Researcher: The starting design is a 65-residue minibinder against a bacterial transcriptional regulator, or possibly one domain of it.

Target: METASGTAESPDPVPALAREIFTGVAGKWALLILETLADRTLRFSELKRQVPGISHKMLAQTLRALERDAVVHRTVHPTVPPSVEYRLTEAGRELRGTVFGLCAWTRRHYAEIEAARRRSG

Starting design: PSLSEFSEEFFDEQLGKLKGLTPADKAEARRLFRQYKRENPEEDPFTSAMAMLTFAIILRAMRRQ

Modelled complex:
């Protein structure tokens, strides 16, 4: 007679969601948008001008993903014509800080990290 | 120390900069990070650290009442 496994629960979806959010934020265009927004509120056209090389389609797609993940906040003003602005949420500002934290940490520990990589490789 | 051990040091440093996390919250975040690395051994451990820091940030934002 087979003994039932001790695990009956579905896999925890939380790590997969976290990876999806980070993957979106870590993309080249997402990082540039976070840096460009910083503590500012910008219109779509202002963002496009300040992120060199980004297409309209790519900016729109990236902003939709960042808004979905609550990293960016989109505000529609009821003007004529309507005006749309973007800013980082509190979570977005923290994520931007964490990304720069990785850069700073890597710079401080470059030799140690390189040595550890050689031992792994 | 290994890359995995360095990634945990980095994770702890960044986690400590986040306001509003109790010691229990931080302990759970560290446990989840180690579990995530075990489940994703092919991924660079610093990439894994960034993913789990992203989760910690988002979860805290969602818990504000």
């Amino acid at each position: 007679m087979e003994t039932a496994s001790g695990t009956a629960e579905s896999p925890d979806p939380v790590p997969a969601l976290a990876r999806e959010i980070f993957t979106g934020v870590a993309g080249k265009w997402a990082l540039l948008i976070l840096e460009t927004l910083a503590d500012r509120t910008l219109r779509f056209s202002e963002l496009k001008r300040q992120v060199p090389g980004i297409s309209h389609k790519m900016l729109a797609q990236t902003l939709r993903a960042l808004e979905r993940d609550a990293v960016v906040h989109r505000t529609v003003h009821p003007t004529v014509p309507p005006s749309v602005e973007y800013r980082l949420t509190e979570a977005g500002r923290e994520l931007r800080g964490t990304v720069f934290g990785l850069c700073a940490w890597t710079r401080r520990h470059y030799a140690e990290i390189e040595a550890a990589r050689r031992r792994s490789g | 120390p290994s890359l995995s051990e360095f990634s945990e040091e980095f994770f702890d440093e960044q986690l400590g900069k986040l306001k509003g996390l109790t010691p229990a919250d931080k302990a759970e975040a560290r446990r989840l990070f180690r579990q995530y690395k075990r489940e994703n051994p092919e991924e660079d451990p610093f990439t894994s650290a960034m993913a789990m820091l992203t989760f910690a940030i988002i979860l805290r934002a969602m818990r504000r009442q």

How does the binder sit?

Modeller: Its first helix lays L3, F6 and F10 along the target's helical surface from G101 to R117. Its third helix sets M50, T54 and I57 against a largely hydrophobic patch that includes target I21, F22, L95 and T98. Salt bridges link the binder to target R19, E94, R108 and R117. All structures and outcomes here are computed, not measured.

Researcher: Binder F6, in the first helix, rests against target W105 and E112. Does F6->D help or hurt?

Modeller: It hurts predicted binding, so the start remains the working design. The variant cannot be placed reliably on the target, leaving its contacts unknown. Aspartate probably removes hydrophobic cover from W105 while bringing negative charge near E112.

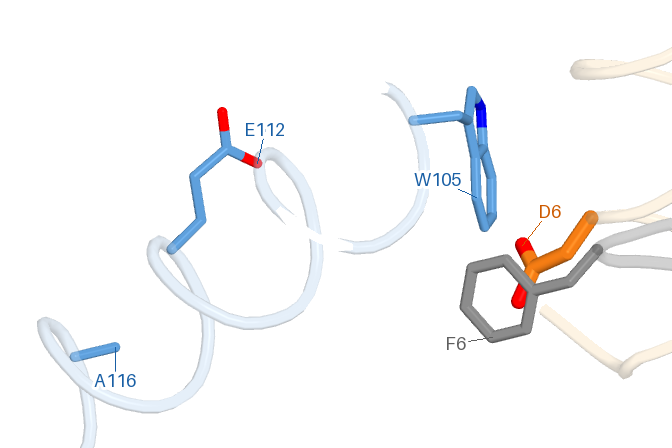
F6->D beside target W105, E112 and A116, with the old side chain gray, the new one orange and target residues blue. Dashes in these pictures mark polar contacts in a single prediction; the text follows the consensus of the predictions, so the two can differ.

Researcher: Would F6->L, at that same spot by target W105 and E112, strengthen the grip?

Modeller: Yes, predicted binding is far stronger, and this becomes the working design. L6 keeps both neighbours and adds target I113. Elsewhere, binder M50 reaches target I21, while binder A51, F55 and I58 lose some contact. Leucine may fit this hydrophobic spot more closely than a flat ring does.

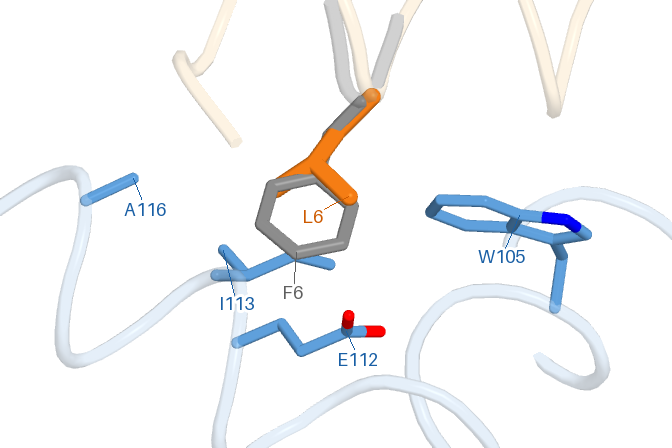
F6->L with target W105, E112, I113 and A116.

Researcher: Binder P1 makes a backbone hydrogen bond to target R119, binder F10 meets target L102 and W105, and binder L18, in a loop, touches target E94. Is P1->R/F10->V/L18->E a good or bad idea for binding?

Modeller: Bad; predicted binding drops sharply. The binder shifts position. R1 keeps the hydrogen bond and adds a salt bridge to target E112, and V10 retains its neighbours. E18 hydrogen-bonds to target T98 but sits near the like-charged E94. Repulsion there, or reduced bulk at position 10, could be responsible, but the effects cannot be separated.

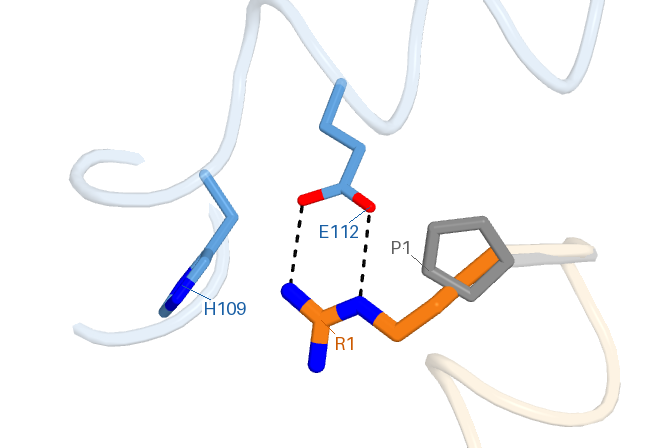
P1->R near target H109 and E112, with the old binder laid onto the new pose.

Researcher: Binder E9, in the first helix, only grazes target W105. Does E9->I help or hurt?

Modeller: It hurts, according to the prediction. I9 settles against W105, while binder M50 loses target I21. The local gain may come at the expense of fit elsewhere, so added hydrophobic contact is no guarantee of improvement.

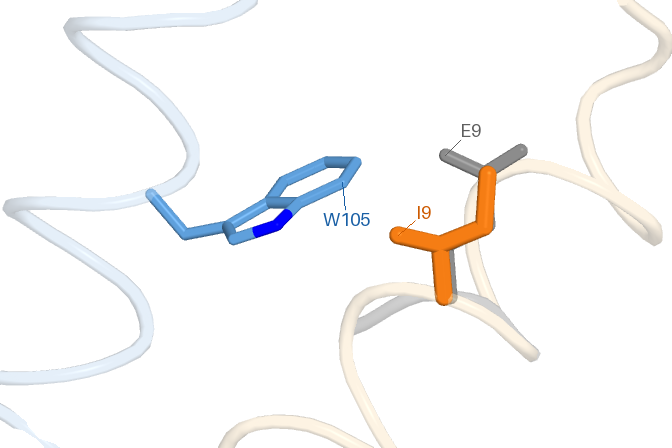
E9->I beside target W105.

Researcher: Further along that helix, E13 lies against target W105 and forms a salt bridge with target R108. Would E13->F strengthen the hold?

Modeller: No, the modelled hold is much weaker. F13 only brushes those residues, and binder Q14 loses target G101. The ring apparently offers too little packing to replace the charge pair.

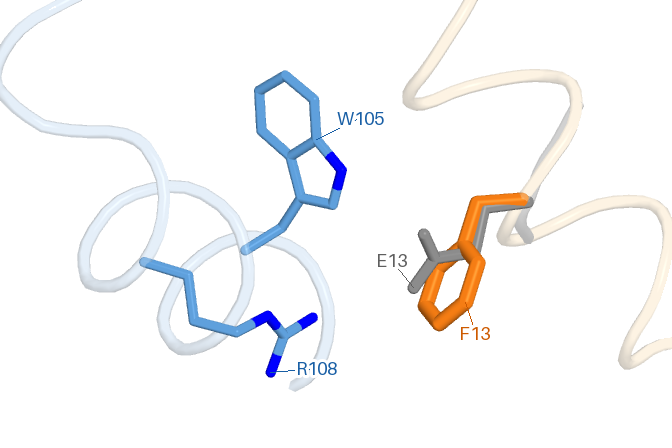
E13->F near target W105 and R108, with the old binder laid onto the new pose.

Researcher: Binder M50, in the third helix, nestles among target I21, F22, T98, V99 and L102. M50->F: good idea or bad?

Modeller: Bad; computed binding falls. F50 touches the same residues, so the contacts alone don't explain it. A rigid ring may fit the space less comfortably than flexible methionine.

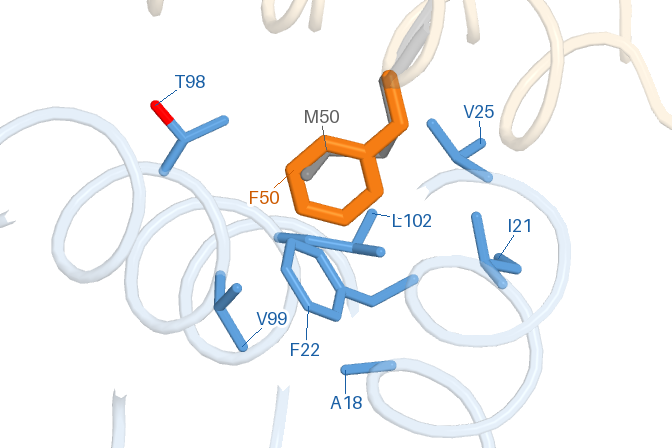
M50->F among target I21, F22, T98, V99 and L102.

Researcher: Binder E9 skims target W105, while F55 and L59 in the binder's third helix make no lasting contact. Does E9->S/F55->A/L59->R help or hurt?

Modeller: It helps predicted binding, and all three edits enter the working design. R59 forms a salt bridge with target D12 and leans on target V14. S9 still only skims W105, and A55 lightly touches target V14 and A18. The binder shifts, bringing its Y36 to target P15 and its E43 and A51 to target R19, while its M50 and I58 lose target I21 and D69, respectively. The salt bridges from R59 and E43 plausibly contribute, but no single edit can take the credit.

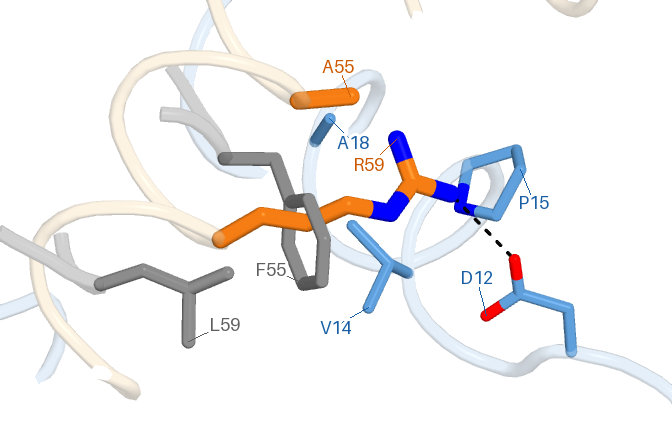
L59->R and F55->A with target D12, V14, P15 and A18.

Researcher: In the third helix, binder I58 now contacts target V14, L17, A18 and I21. Would I58->L tighten the grip?

Modeller: No, predicted binding stays roughly where it was, so I58 stays. L58 keeps all but V14, and binder Y36 and M52 lose target P15. A similarly sized hydrophobic side chain seems an adequate substitute.

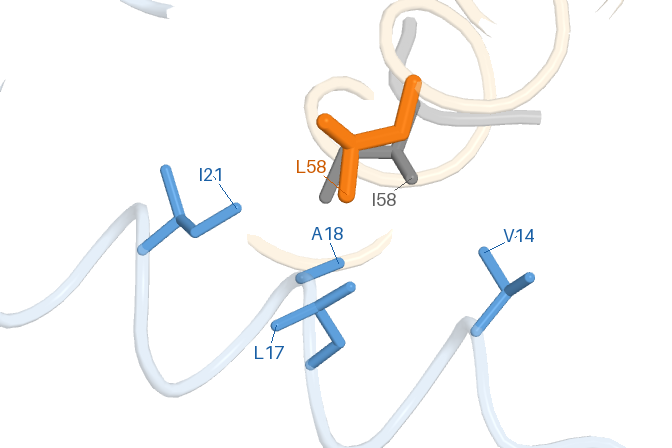
I58->L with target V14, L17, A18 and I21.

Researcher: And I58->Q, facing that same hydrophobic patch: good idea or bad?

Modeller: Bad; binding is expected to drop. Q58 retains only target I21, probably because a polar amide is a poor partner for this nonpolar surface.

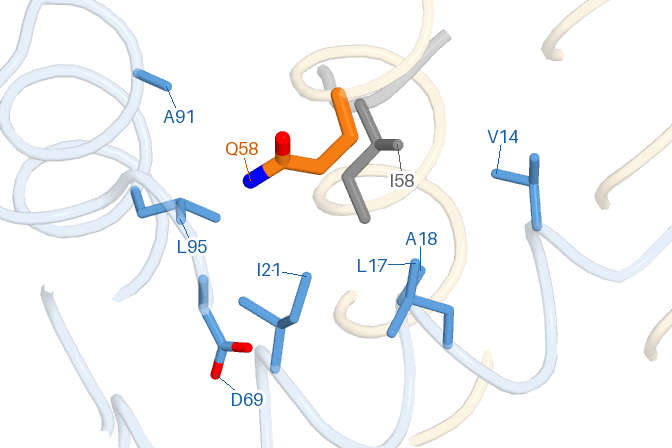
I58->Q with target V14, L17, A18, I21 and nearby residues.

Researcher: Binder M50 currently touches target F22, T98, V99 and L102. Does M50->Y help or hurt?

Modeller: It hurts predicted binding badly. Y50 loses L102, which binder F46 picks up. The salt bridge from binder D44 to target R117 also goes, as does binder A51's contact with target R19. As with phenylalanine, the ring may fit awkwardly, and burying a hydroxyl could add to the cost.

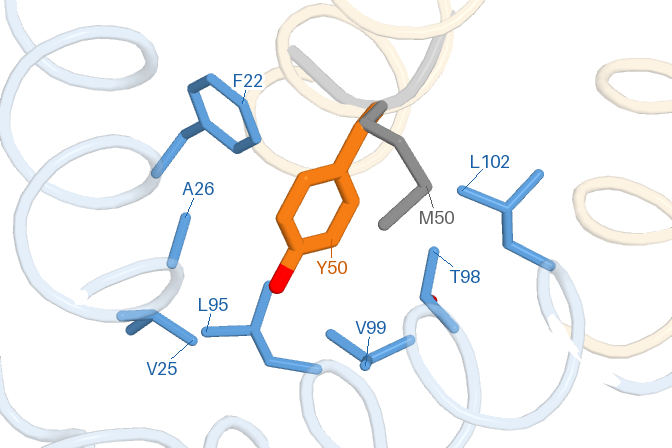
M50->Y among target F22, T98, V99, L102 and their neighbours.

Researcher: Binder F46, early in the third helix, leans on target W105. Would F46->I strengthen binding?

Modeller: No, the prediction is about level, and F46 is retained. I46 still meets W105; binder T54 gains target F22, and binder I58 loses target V14. An aromatic ring appears unnecessary here.

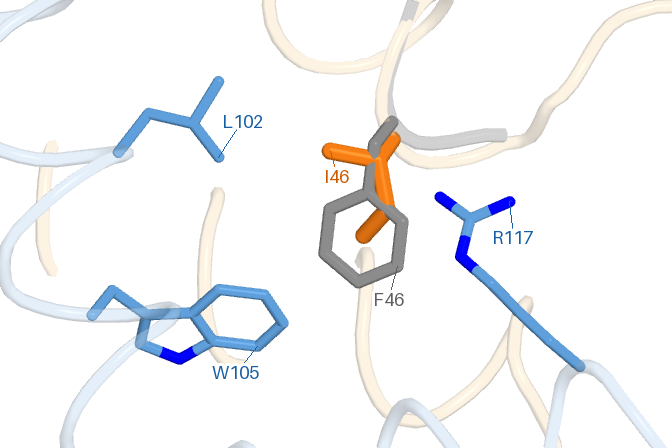
F46->I near target L102, W105 and R117.

Researcher: S2, in the binder's opening loop, has only glancing contact with target A116 and R119. Is S2->D a good or bad idea?

Modeller: Neither, really. Modelled binding holds steady, and S2 stays. D2 is just as loosely engaged, forming no salt bridge despite the nearby arginine.

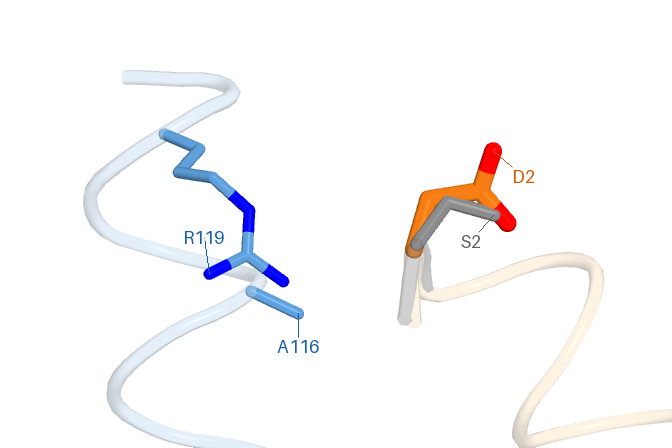
S2->D beside target A116 and R119.

Researcher: Next door in the first helix, L3 lies against target A116 and R117. Does L3->D help or hurt?

Modeller: It hurts in the prediction. D3 makes a salt bridge with R117 but gives up leucine's packing. A charge pair competing with water may be worth less than the hydrophobic contact it replaces.

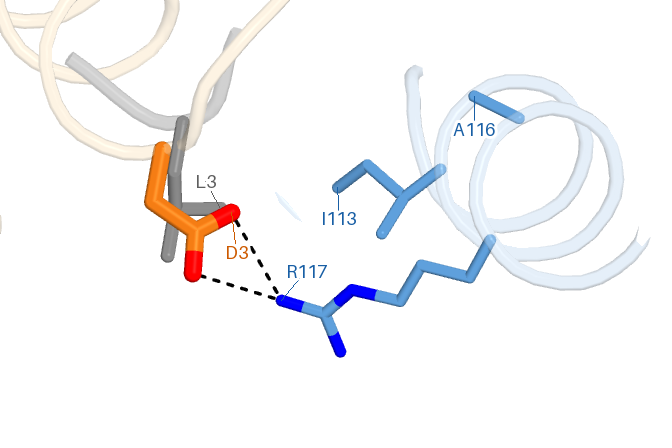
L3->D with target I113, A116 and R117.

Researcher: Back to binder I58, against target V14, L17, A18 and I21. Would I58->Y strengthen the grip?

Modeller: No, the computed grip hardly changes, so isoleucine remains. Y58 keeps I21, reaches target A91 and hydrogen-bonds to the backbone of target D69. These new contacts may offset those lost, a compensation glutamine lacks.

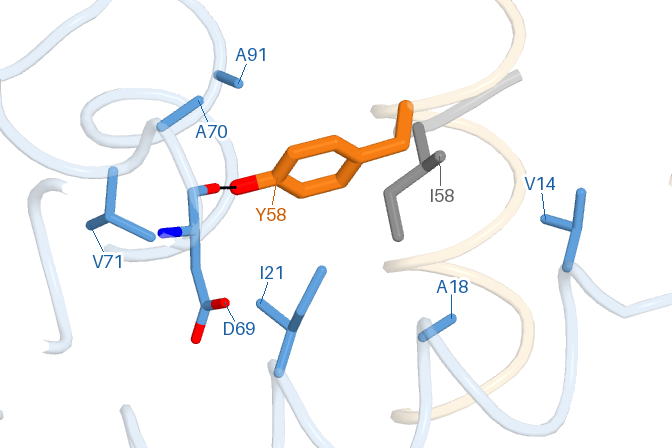
I58->Y with target I21, D69, A91 and surrounding residues.

Researcher: Binder A51, in the third helix, touches target R19. A51->I: good idea or bad?

Modeller: Good; predicted affinity rises, and the working design takes this edit. I51 keeps R19 and adds target A18. The larger side chain probably fills space beside A18 and the nonpolar stem of the arginine.

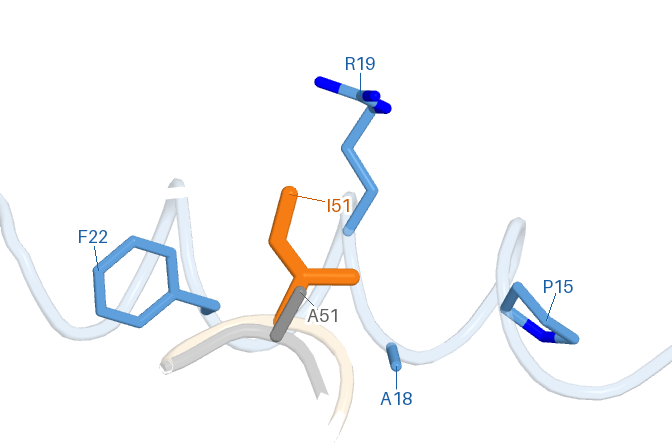
A51->I with target P15, A18, R19 and F22.

Researcher: Binder F10, in the first helix, sits against target L102 and W105. Does F10->M help or hurt?

Modeller: Neither, by the prediction, and F10 stays. M10 holds both contacts, and binder E13 comes to rest on W105. Methionine seems large and hydrophobic enough to stand in for the ring.

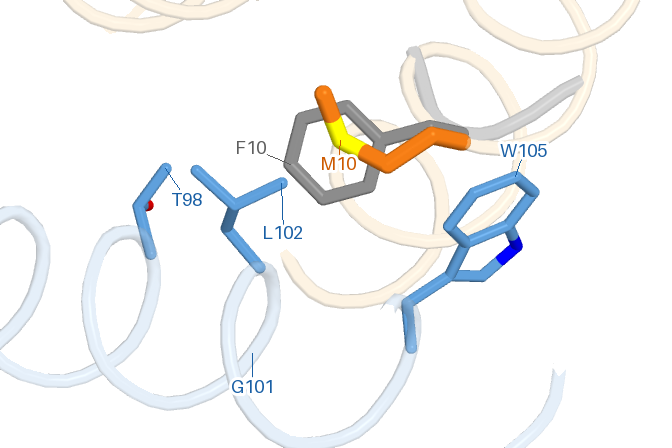
F10->M with target T98, G101, L102 and W105.

Researcher: Binder I57, in the third helix, contacts target A91, E94 and L95. Would I57->P strengthen the hold?

Modeller: No, predicted binding is about the same, and I57 is kept. P57 merely grazes E94, while binder M62 gains target V14. Proline usually strains a helix, and the contacts don't clearly explain why it is tolerated here.

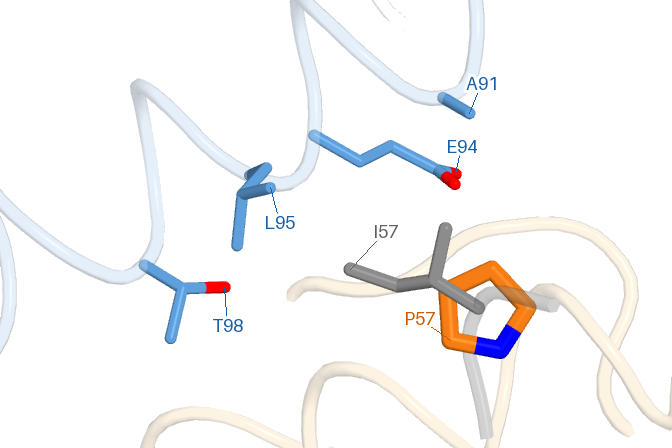
I57->P near target A91, E94, L95 and T98.

Researcher: Binder F10 meets target L102 and W105. In a binder loop, N40 has no consistent partner and E43 forms a salt bridge with target R19. Is F10->V/N40->M/E43->L a good or bad idea?

Modeller: Bad; predicted binding falls steeply. No dependable arrangement of the complex emerges, so new contacts can't be read. Removing the charge at position 43 or shrinking position 10 could matter, but valine there only ever appears alongside other edits.

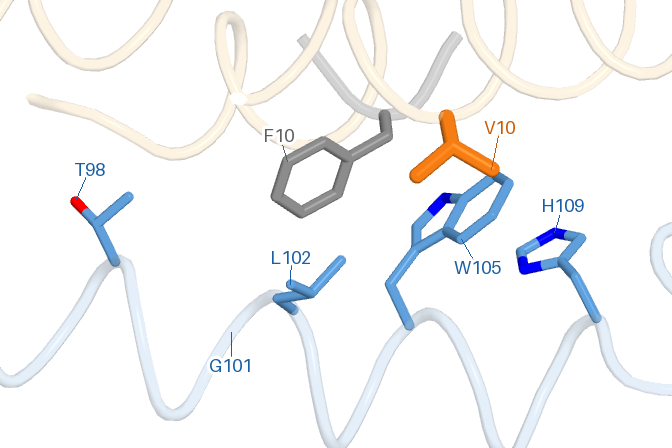
F10->V near target L102 and W105, with the variant laid onto the earlier design's pose.

Researcher: Binder M52, in the third helix, rests on target P15. Does M52->L help or hurt?

Modeller: Neither; computed binding is roughly unchanged, and M52 stays. L52 makes no persistent contact with the target, suggesting that this position's touch on P15 contributes little.

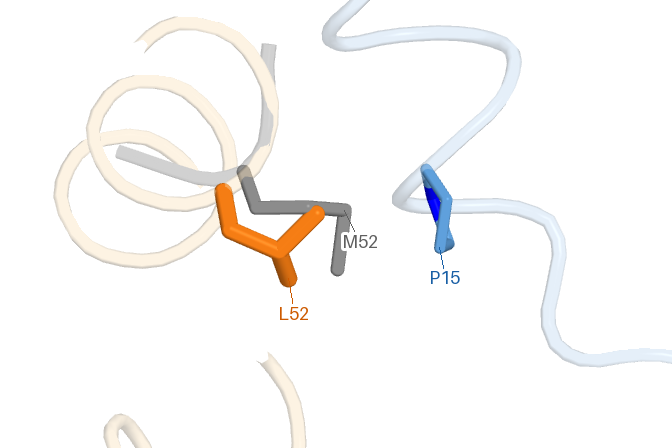
M52->L beside target P15.

Researcher: Which design ranks highest overall?

Modeller: The one carrying F6->L/E9->S/A51->I/F55->A/L59->R. It is predicted to bind far better than the start, and its interface is modelled with confidence.

Its sequence: PSLSELSESFFDEQLGKLKGLTPADKAEARRLFRQYKRENPEEDPFTSAMIMLTAAIIRRAMRRQ

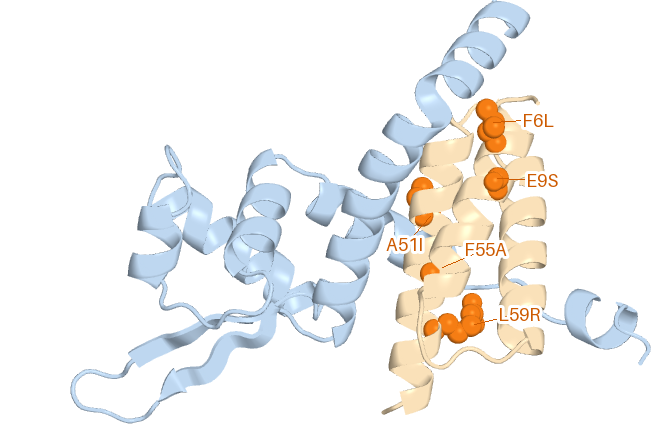
The whole final complex, with the target pale blue, the binder pale orange and side chains that differ from the start as orange spheres.

Researcher: What does this target want from a binder?

Modeller: The predictions favor well-fitted hydrophobic side chains on two helices, flanked by complementary charges. On the binder's first helix, that means leucine at 3 against target A116 and R117, leucine at 6 against target W105 and I113, and phenylalanine or methionine at 10. Glutamate at 13 pairs with target R108.

On the third helix, they favor flexible methionine at 50, among target F22, V99 and L102, and isoleucine over alanine at 51. Position 46 accepts phenylalanine or isoleucine, and 58 accepts isoleucine, leucine or tyrosine. Binder E43 and R59 pair with target R19 and D12, respectively, though neither contribution is isolated. Binder positions 2, 52 and 57 tolerate the edits tried.

The predictions argue against aspartate at binder positions 3 or 6, isoleucine at 9, phenylalanine at 13, aromatic rings at 50 and glutamine at 58. With less certainty, they also count against shrinking position 10 to valine.